We start with a 64-residue minibinder that lies along an exposed strand of its target, an L-amino acid amidase from Pseudomonadota.

The starting design is: MAGFYRAGPEVLIVLEDKDGNPDPIGFVTDSLEFVRILRRAARRRRGLSPRSEEVLDEAEEFLR

The target is: MLGAEFAVTKPEGLKALVIANSPAAMSTWISEANRLREDLPPEVQATLLEHEAAGTTGSAAYKAATEVFNERHVCRVVPMPPEVKRTFDAIDADPTVYHTMNGPNEFHVVGTMKDWTIVGRLAAIDVPTLLISGRFDEATVACVQPYADEIPDVRWTIFEASSHMPHVEERAACMAVVGAFLDEVAA

Co-folded model of the target and the binder:
Amino acid sequence: MLGAEFAVTKPEGLKALVIANSPAAMSTWISEANRLREDLPPEVQATLLEHEAAGTTGSAAYKAATEVFNERHVCRVVPMPPEVKRTFDAIDADPTVYHTMNGPNEFHVVGTMKDWTIVGRLAAIDVPTLLISGRFDEATVACVQPYADEIPDVRWTIFEASSHMPHVEERAACMAVVGAFLDEVAA
Amino acid sequence: MAGFYRAGPEVLIVLEDKDGNPDPIGFVTDSLEFVRILRRAARRRRGLSPRSEEVLDEAEEFLR
């Protein structure tokens, strides 16, 4: 989000852009998250809805239900790698900013960012741009599509075994794609 | 995951915010002034993690 907003200003010295696992609008992120939740086991769906309605999204049951979503659509490496776990542990230790800006998790967004969009402004990005996604990414194809439609010089790689973190889930393949892109831009 | 990656005369800069959330957008540049502008912009919006500040320092050193 910050990176895209900066890039559309056409800052001098920007040579290329890599956009990984990112929505172009939070409304699309929210609607796609709701669609993905509908594929969860019925008991998991019921737990999520019950605690959201009750305002008890801090409960152990709610957290356990969110882990089912996260193992499918955020990071498919189980057990979670230490570097990813440290990120979630840091949020859990001081969640105030995360909850204020987003909500209790990545798929129940009610915070200050819910209305953000860059759709319609992306044609201003005049540098070579690589889009990276996972097939199971919570930032679905629909979330990313406006980048692919609007950015003039764009290419898009979808990692078929990855979700939100191809740089962890398919690290070697991800680094190879990024490296090839950097070599192309440097030429 | 924040990082600094060399690609010939250019660098790829990937930053994270103050809370450690990755910002999965990477910038390719060969410009010291771009790095300075990027640091100011990132600090104003969400702040920068200590690791991201180190990444920008490394990028500036490389580009000098």

The binder's third strand and the loop before it make backbone hydrogen bonds with the target's K15, A16, V18 and A20. Its first helix covers the target's F6, and its first two strands reach the target's L182. Every structure and binding effect here is computed, not measured. Each mutant is built on the best design so far, which we'll call the template.

The first mutant swaps I to L at position 25 and F to A at position 34. In the third strand, I25 touches the target's G3, A4, L17 and I19; in the first helix, F34 rests against the target's F6, P11, G13 and L14. Once these swaps are in the sequence, predicted affinity is much lower. No reliable pose emerges, perhaps because alanine cannot fill the ring's space, though either swap could be responsible.

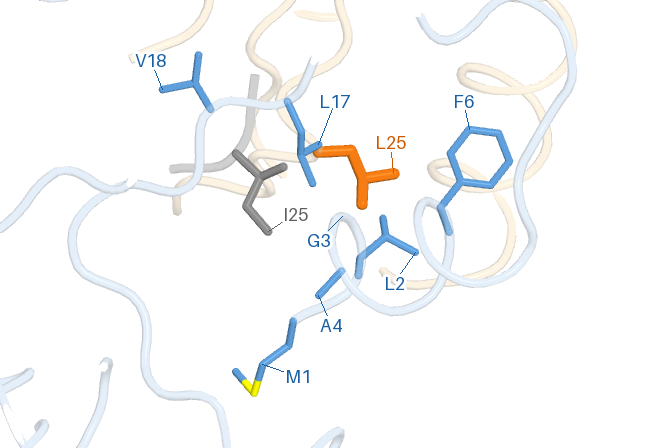
I to L at position 25, overlaid on the template's pose near target G3, A4 and L17, with the old side chain gray, the new one orange and target residues blue. Here and below, any dashes link polar atoms that lie close in one sampled model; the description keeps to bonds found in a majority of the models.

Next we have P to A at position 24 and L to A at position 38. The loop proline's backbone bonds to target A20, and the helix leucine touches target F6. Assessed for binding, this mutant is predicted to hold less strongly than the template. Its placement is uncertain; a looser loop or thinner cover over target F6 could explain the loss.

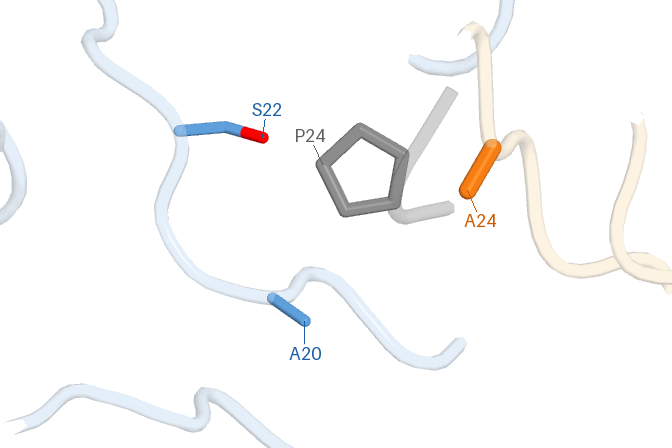
P to A at position 24, overlaid on the template's pose beside target A20 and S22.

Now take E to W at position 10, G to L at 26, D to F at 30 and S to N at 49. E10 touches target K15, D30 forms a salt bridge with it, G26 pairs with the backbone of target V18, and S49 has no lasting contact. Versus the template, this mutant is expected to bind far worse. It has no dependable pose. Replacing acids with aromatics around a lysine may hurt, but we cannot separate the swaps.

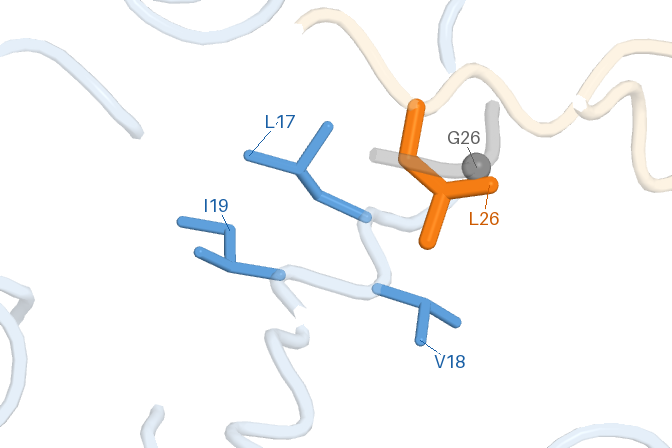
G to L at position 26, overlaid on the template's pose beside target L17, V18 and I19.

The next swaps are D to R at position 23, A to S at 41 and R to H at 45. The loop's D23 grazes the start of the target chain, while the helix's A41 and R45 touch target F6 and L2, respectively. With these swaps, the modelled interaction is essentially undisturbed, and we keep the template. R23 now rests on target L2, possibly offsetting a looser helix: S41 and H45 only brush that leucine, and binder R46 leaves target M101.

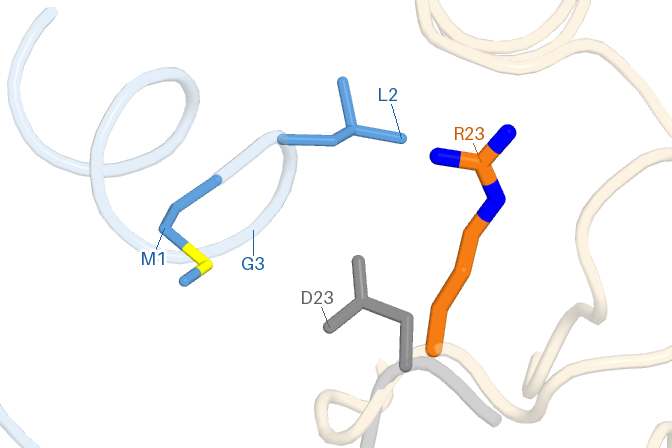
D to R at position 23, with target M1, L2 and G3.

In the first helix, consider A to F at position 42 and R to E at position 46. A42 hardly reaches target L2, and R46 lies against target M101. As for this pair, the binder ends up binding better in the prediction, and the mutant becomes the template. Both new side chains contact target L2, so the ring and the glutamate's carbon stem plausibly help bury that leucine.

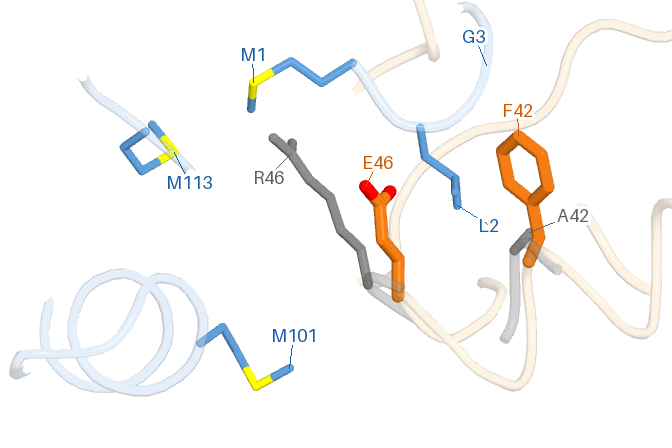
R to E at position 46 and A to F at position 42, with target L2, G3 and M101.

Then come G to Y at position 26 and F to I at position 34. The glycine pairs with target V18, and the phenylalanine sits between target F6 and the neighbouring loop. Predicted engagement of the target wanes sharply. There is no trustworthy pose to inspect, but branched isoleucine may be a poor substitute for a flat ring, and the tyrosine may contribute.

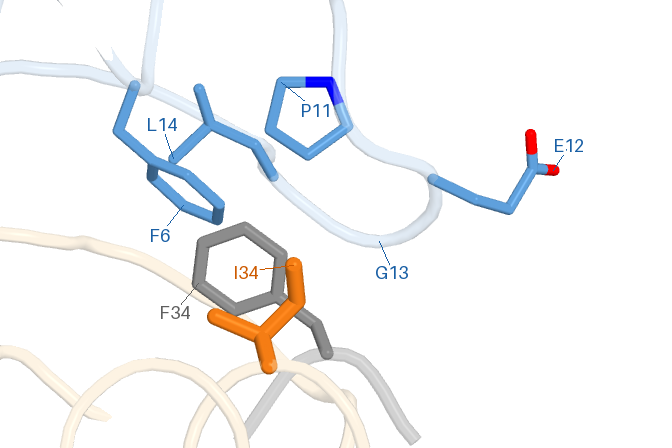
F to I at position 34, with target F6, P11, G13 and L14.

Our next mutant carries A to R at position 7, P to G at 9, I to V at 25 and G to L at 26. In the first strand, A7 touches target L182; P9 has no regular partner, and I25 and G26 line the target's strand. Once these are in, computed affinity is higher, and we carry all four forward. The pose shifts. R7 forms a salt bridge with target D183 and a hydrogen bond to the backbone of target G179, while V25 touches target G3 and I19. L26 keeps its backbone bond and adds side-chain contact with target V18. The added contacts probably help, and leucine at 26, seen earlier in a losing mutant, is evidently acceptable here.

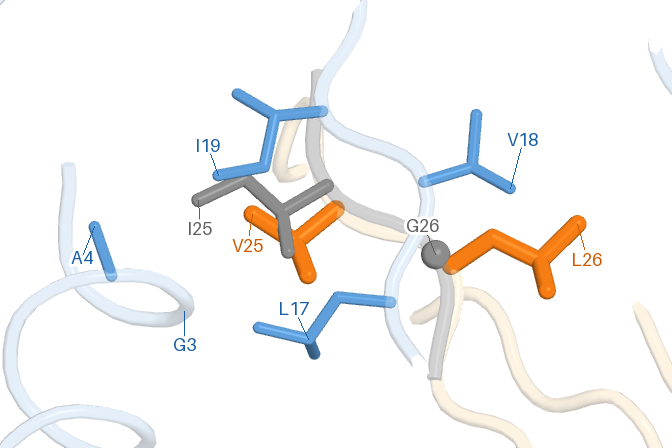
I to V at position 25 and G to L at position 26, with target G3, V18 and I19.

In the helices, we swap I to A at position 37, A to V at 41 and A to V at 59. I37 and A41 both touch target F6; A59, in the second helix, has no stable contact. When binding is assessed, the mutant is predicted to hold more strongly, so it becomes the template. A37 only skims target F6 while V41 sits against it, which may fit the ring better. The gain comes despite losing the salt bridge from binder D30 to target K15.

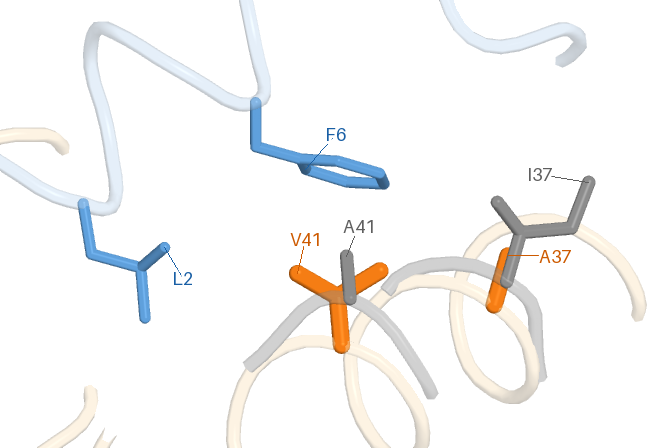
A to V at position 41 and I to A at position 37, with target L2 and F6.

Now consider D to R at position 19 and F to Y at position 34. The loop's D19 grazes target M101, and F34 still meets target F6, P11, G13 and L14. Versus the template, the pair binds far worse in the prediction. Y34 keeps the same neighbours and R19 makes only glancing contacts, so the contacts don't explain this. Burying tyrosine's hydroxyl is one possible cost.

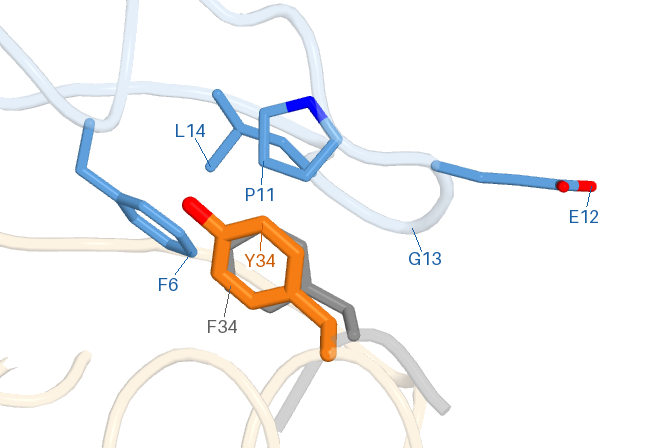
F to Y at position 34, with target F6, P11, G13 and L14.

Next are L to Y at position 12, D to V at 23 and F to D at 27. In the second strand, L12 touches target L182; D23 now bonds to the backbone of target G3; and in the third strand, F27 contacts target G3, F6, L14 and L17. Due to these swaps, the modelled interaction is severely undermined. No clear pose results. A charge in the ring's greasy site is a likely culprit.

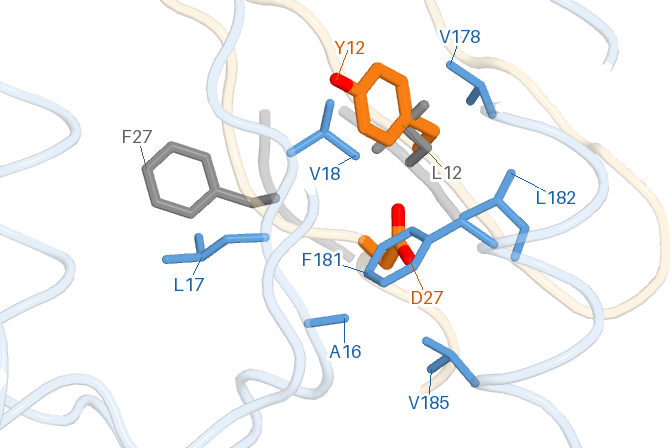
F to D at position 27 and L to Y at position 12, overlaid on the template's pose near target L17 and L182.

Take L to A at position 26 and F to V at position 42, where the old side chains touch target V18 and L2, respectively. As for this mutant, it ends up with much weaker predicted binding. A26 retains the backbone bond but loses side-chain contact with target V18, while V42 still reaches target L2. Both smaller residues presumably bury less nonpolar surface.

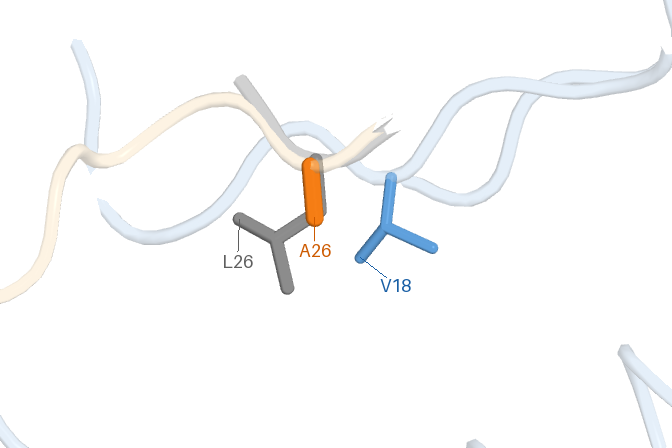
L to A at position 26, with target V18.

Another mutant combines L to A at position 12, N to D at 21 and D to N at 23. L12 lies on target L182, N21 has no persistent contact, and D23 bonds to target G3. Computed engagement persists about unchanged, and the template stays. A12 still reaches target L182, D21 brushes target T87 and Y98, and N23 loses the hydrogen bond. That suggests neither this bond nor bulk at 12 is essential.

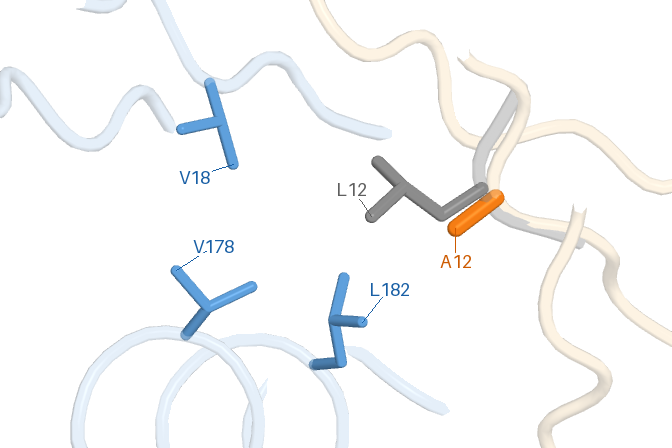
L to A at position 12, with target V18, V178 and L182.

We move to L to S at position 26, F to E at 34 and R to E at 45. The old residues contact the target's V18, its F6 patch and its L2, respectively. Once these swaps are in, expected affinity is far lower. S26 keeps only the backbone bond, E34 loses target L14, and E45 stays on target L2. Polar groups at 26 and 34 probably suit their nonpolar surroundings poorly.

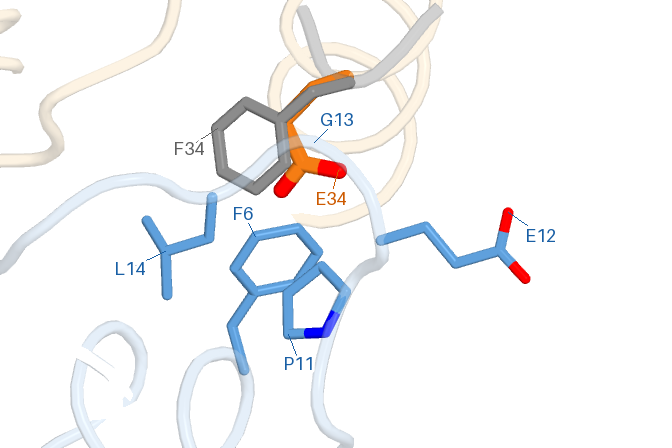
F to E at position 34, with target F6, P11, G13 and L14.

Then we have P to I at position 24, A to W at 37 and R to V at 45. P24 bonds to target A20 and touches target S22, A37 skims target F6, and R45 rests on target L2. Assessed for binding, the mutant is predicted to hold far less strongly than the template. Its pose is unresolved. Both mutants lacking the proline lose ground, so it may shape the loop, though tryptophan could also crowd the interface.

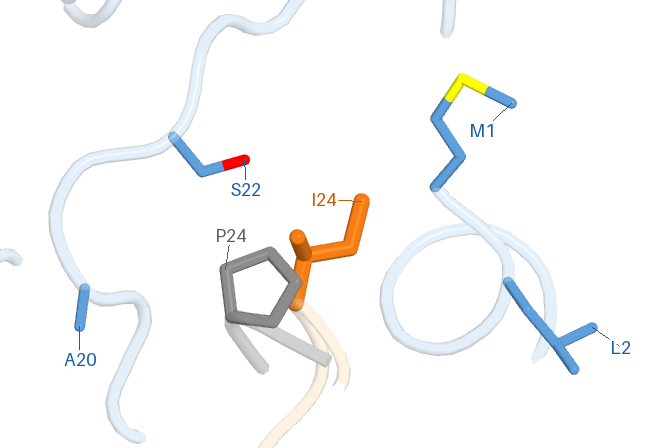
P to I at position 24, overlaid on the template's pose near target A20 and S22.

Consider L to W at position 26, T to I at 29 and F to N at 34. L26 lies on target V18, the third strand's T29 bonds to the backbone of target G13, and F34 occupies its usual patch. Versus the template, modelled binding is far worse. W26 spreads over target V18, A20 and I132, but I29 loses the hydrogen bond. N34 bonds to the backbone of target E12 while giving up target F6, P11 and L14. The new contacts apparently cannot repay those losses.

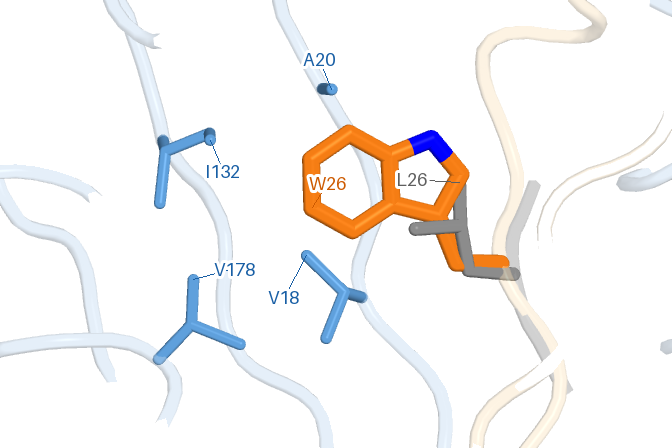
L to W at position 26, with target V18, A20 and I132.

Next come D to I at position 23, V to S at 41 and F to W at 42, whose old partners are target G3, F6 and L2, respectively. Due to these swaps, the predicted interaction is badly undermined. I23 makes no lasting contact, S41 still meets target F6, and W42 spans target L2, G3 and F6. Binder V25 trades target A4 and I19 for L17, so the larger ring may be nudging the strand out of place.

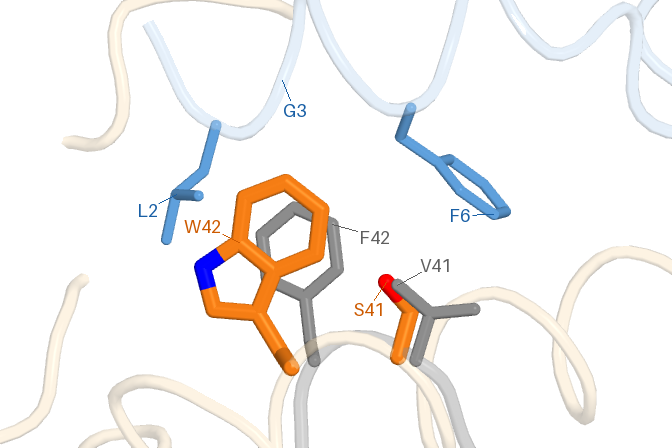
F to W at position 42 and V to S at position 41, with target L2, G3 and F6.

Now take R to L at position 7, F to V at 27, V to H at 41 and R to E at 45. R7 bridges to target D183, F27 contacts target G3, F6, L14 and L17, and V41 and R45 touch target F6 and L2. Predicted engagement wanes steeply. L7 loses the salt bridge, and V27 no longer reaches target G3 or F6. These losses may outweigh a new hydrogen bond from H41 to the backbone of target L2, a residue E45 still touches.

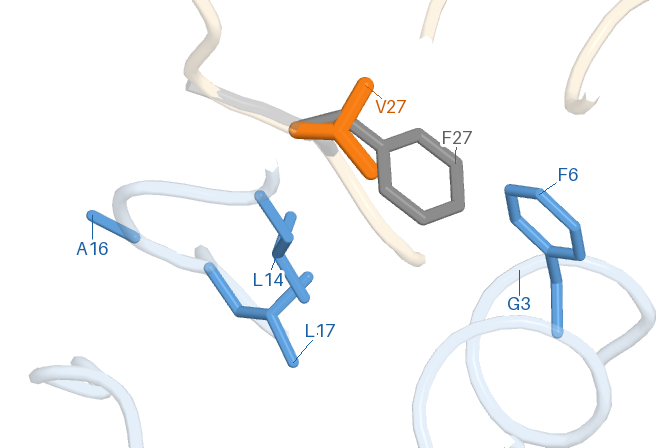
F to V at position 27, with target G3, F6, L14 and L17.

The best design overall is therefore the template carrying R7, G9, V25, L26, A37, V41, F42, E46 and V59. It is predicted to bind far better than the start, with a confidently modelled interface.

Its sequence is: MAGFYRRGGEVLIVLEDKDGNPDPVLFVTDSLEFVRALRRVFRRREGLSPRSEEVLDEVEEFLR

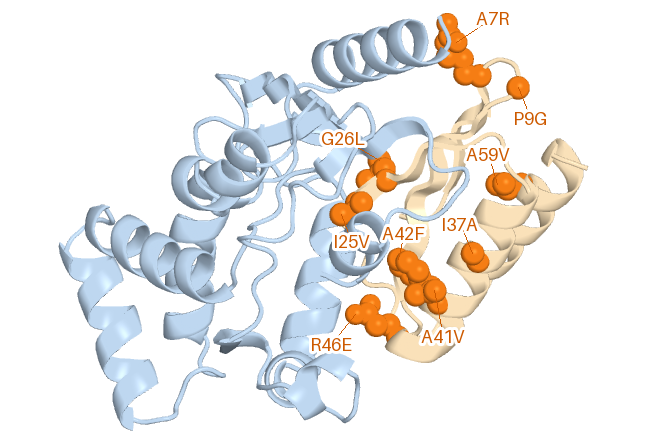
The final complex, with the target pale blue, the binder pale orange and side chains that differ from the start as orange spheres.

So what does this target want? The predictions favor backbone pairing from binder positions 24, 26 and 28 to the target's exposed strand, with proline at 24, valine at 25 and leucine at 26 covering target V18. They favor phenylalanines at 27 and 34 against target F6 and L14, supported by aliphatic residues at 38 and 41. At the edges, they favor F42 and E46 around target L2, and arginine at 7 beside target D183, while positions 12 and 23 tolerate some change.

Because the swaps always come in groups, these individual preferences remain inferences. Still, every mutant that replaces binder F34 is predicted to bind far worse, even with tyrosine. The predictions also argue against shrinking or charging position 27, removing the proline at 24, or trading close nonpolar packing for an extra hydrogen bond or sheer bulk.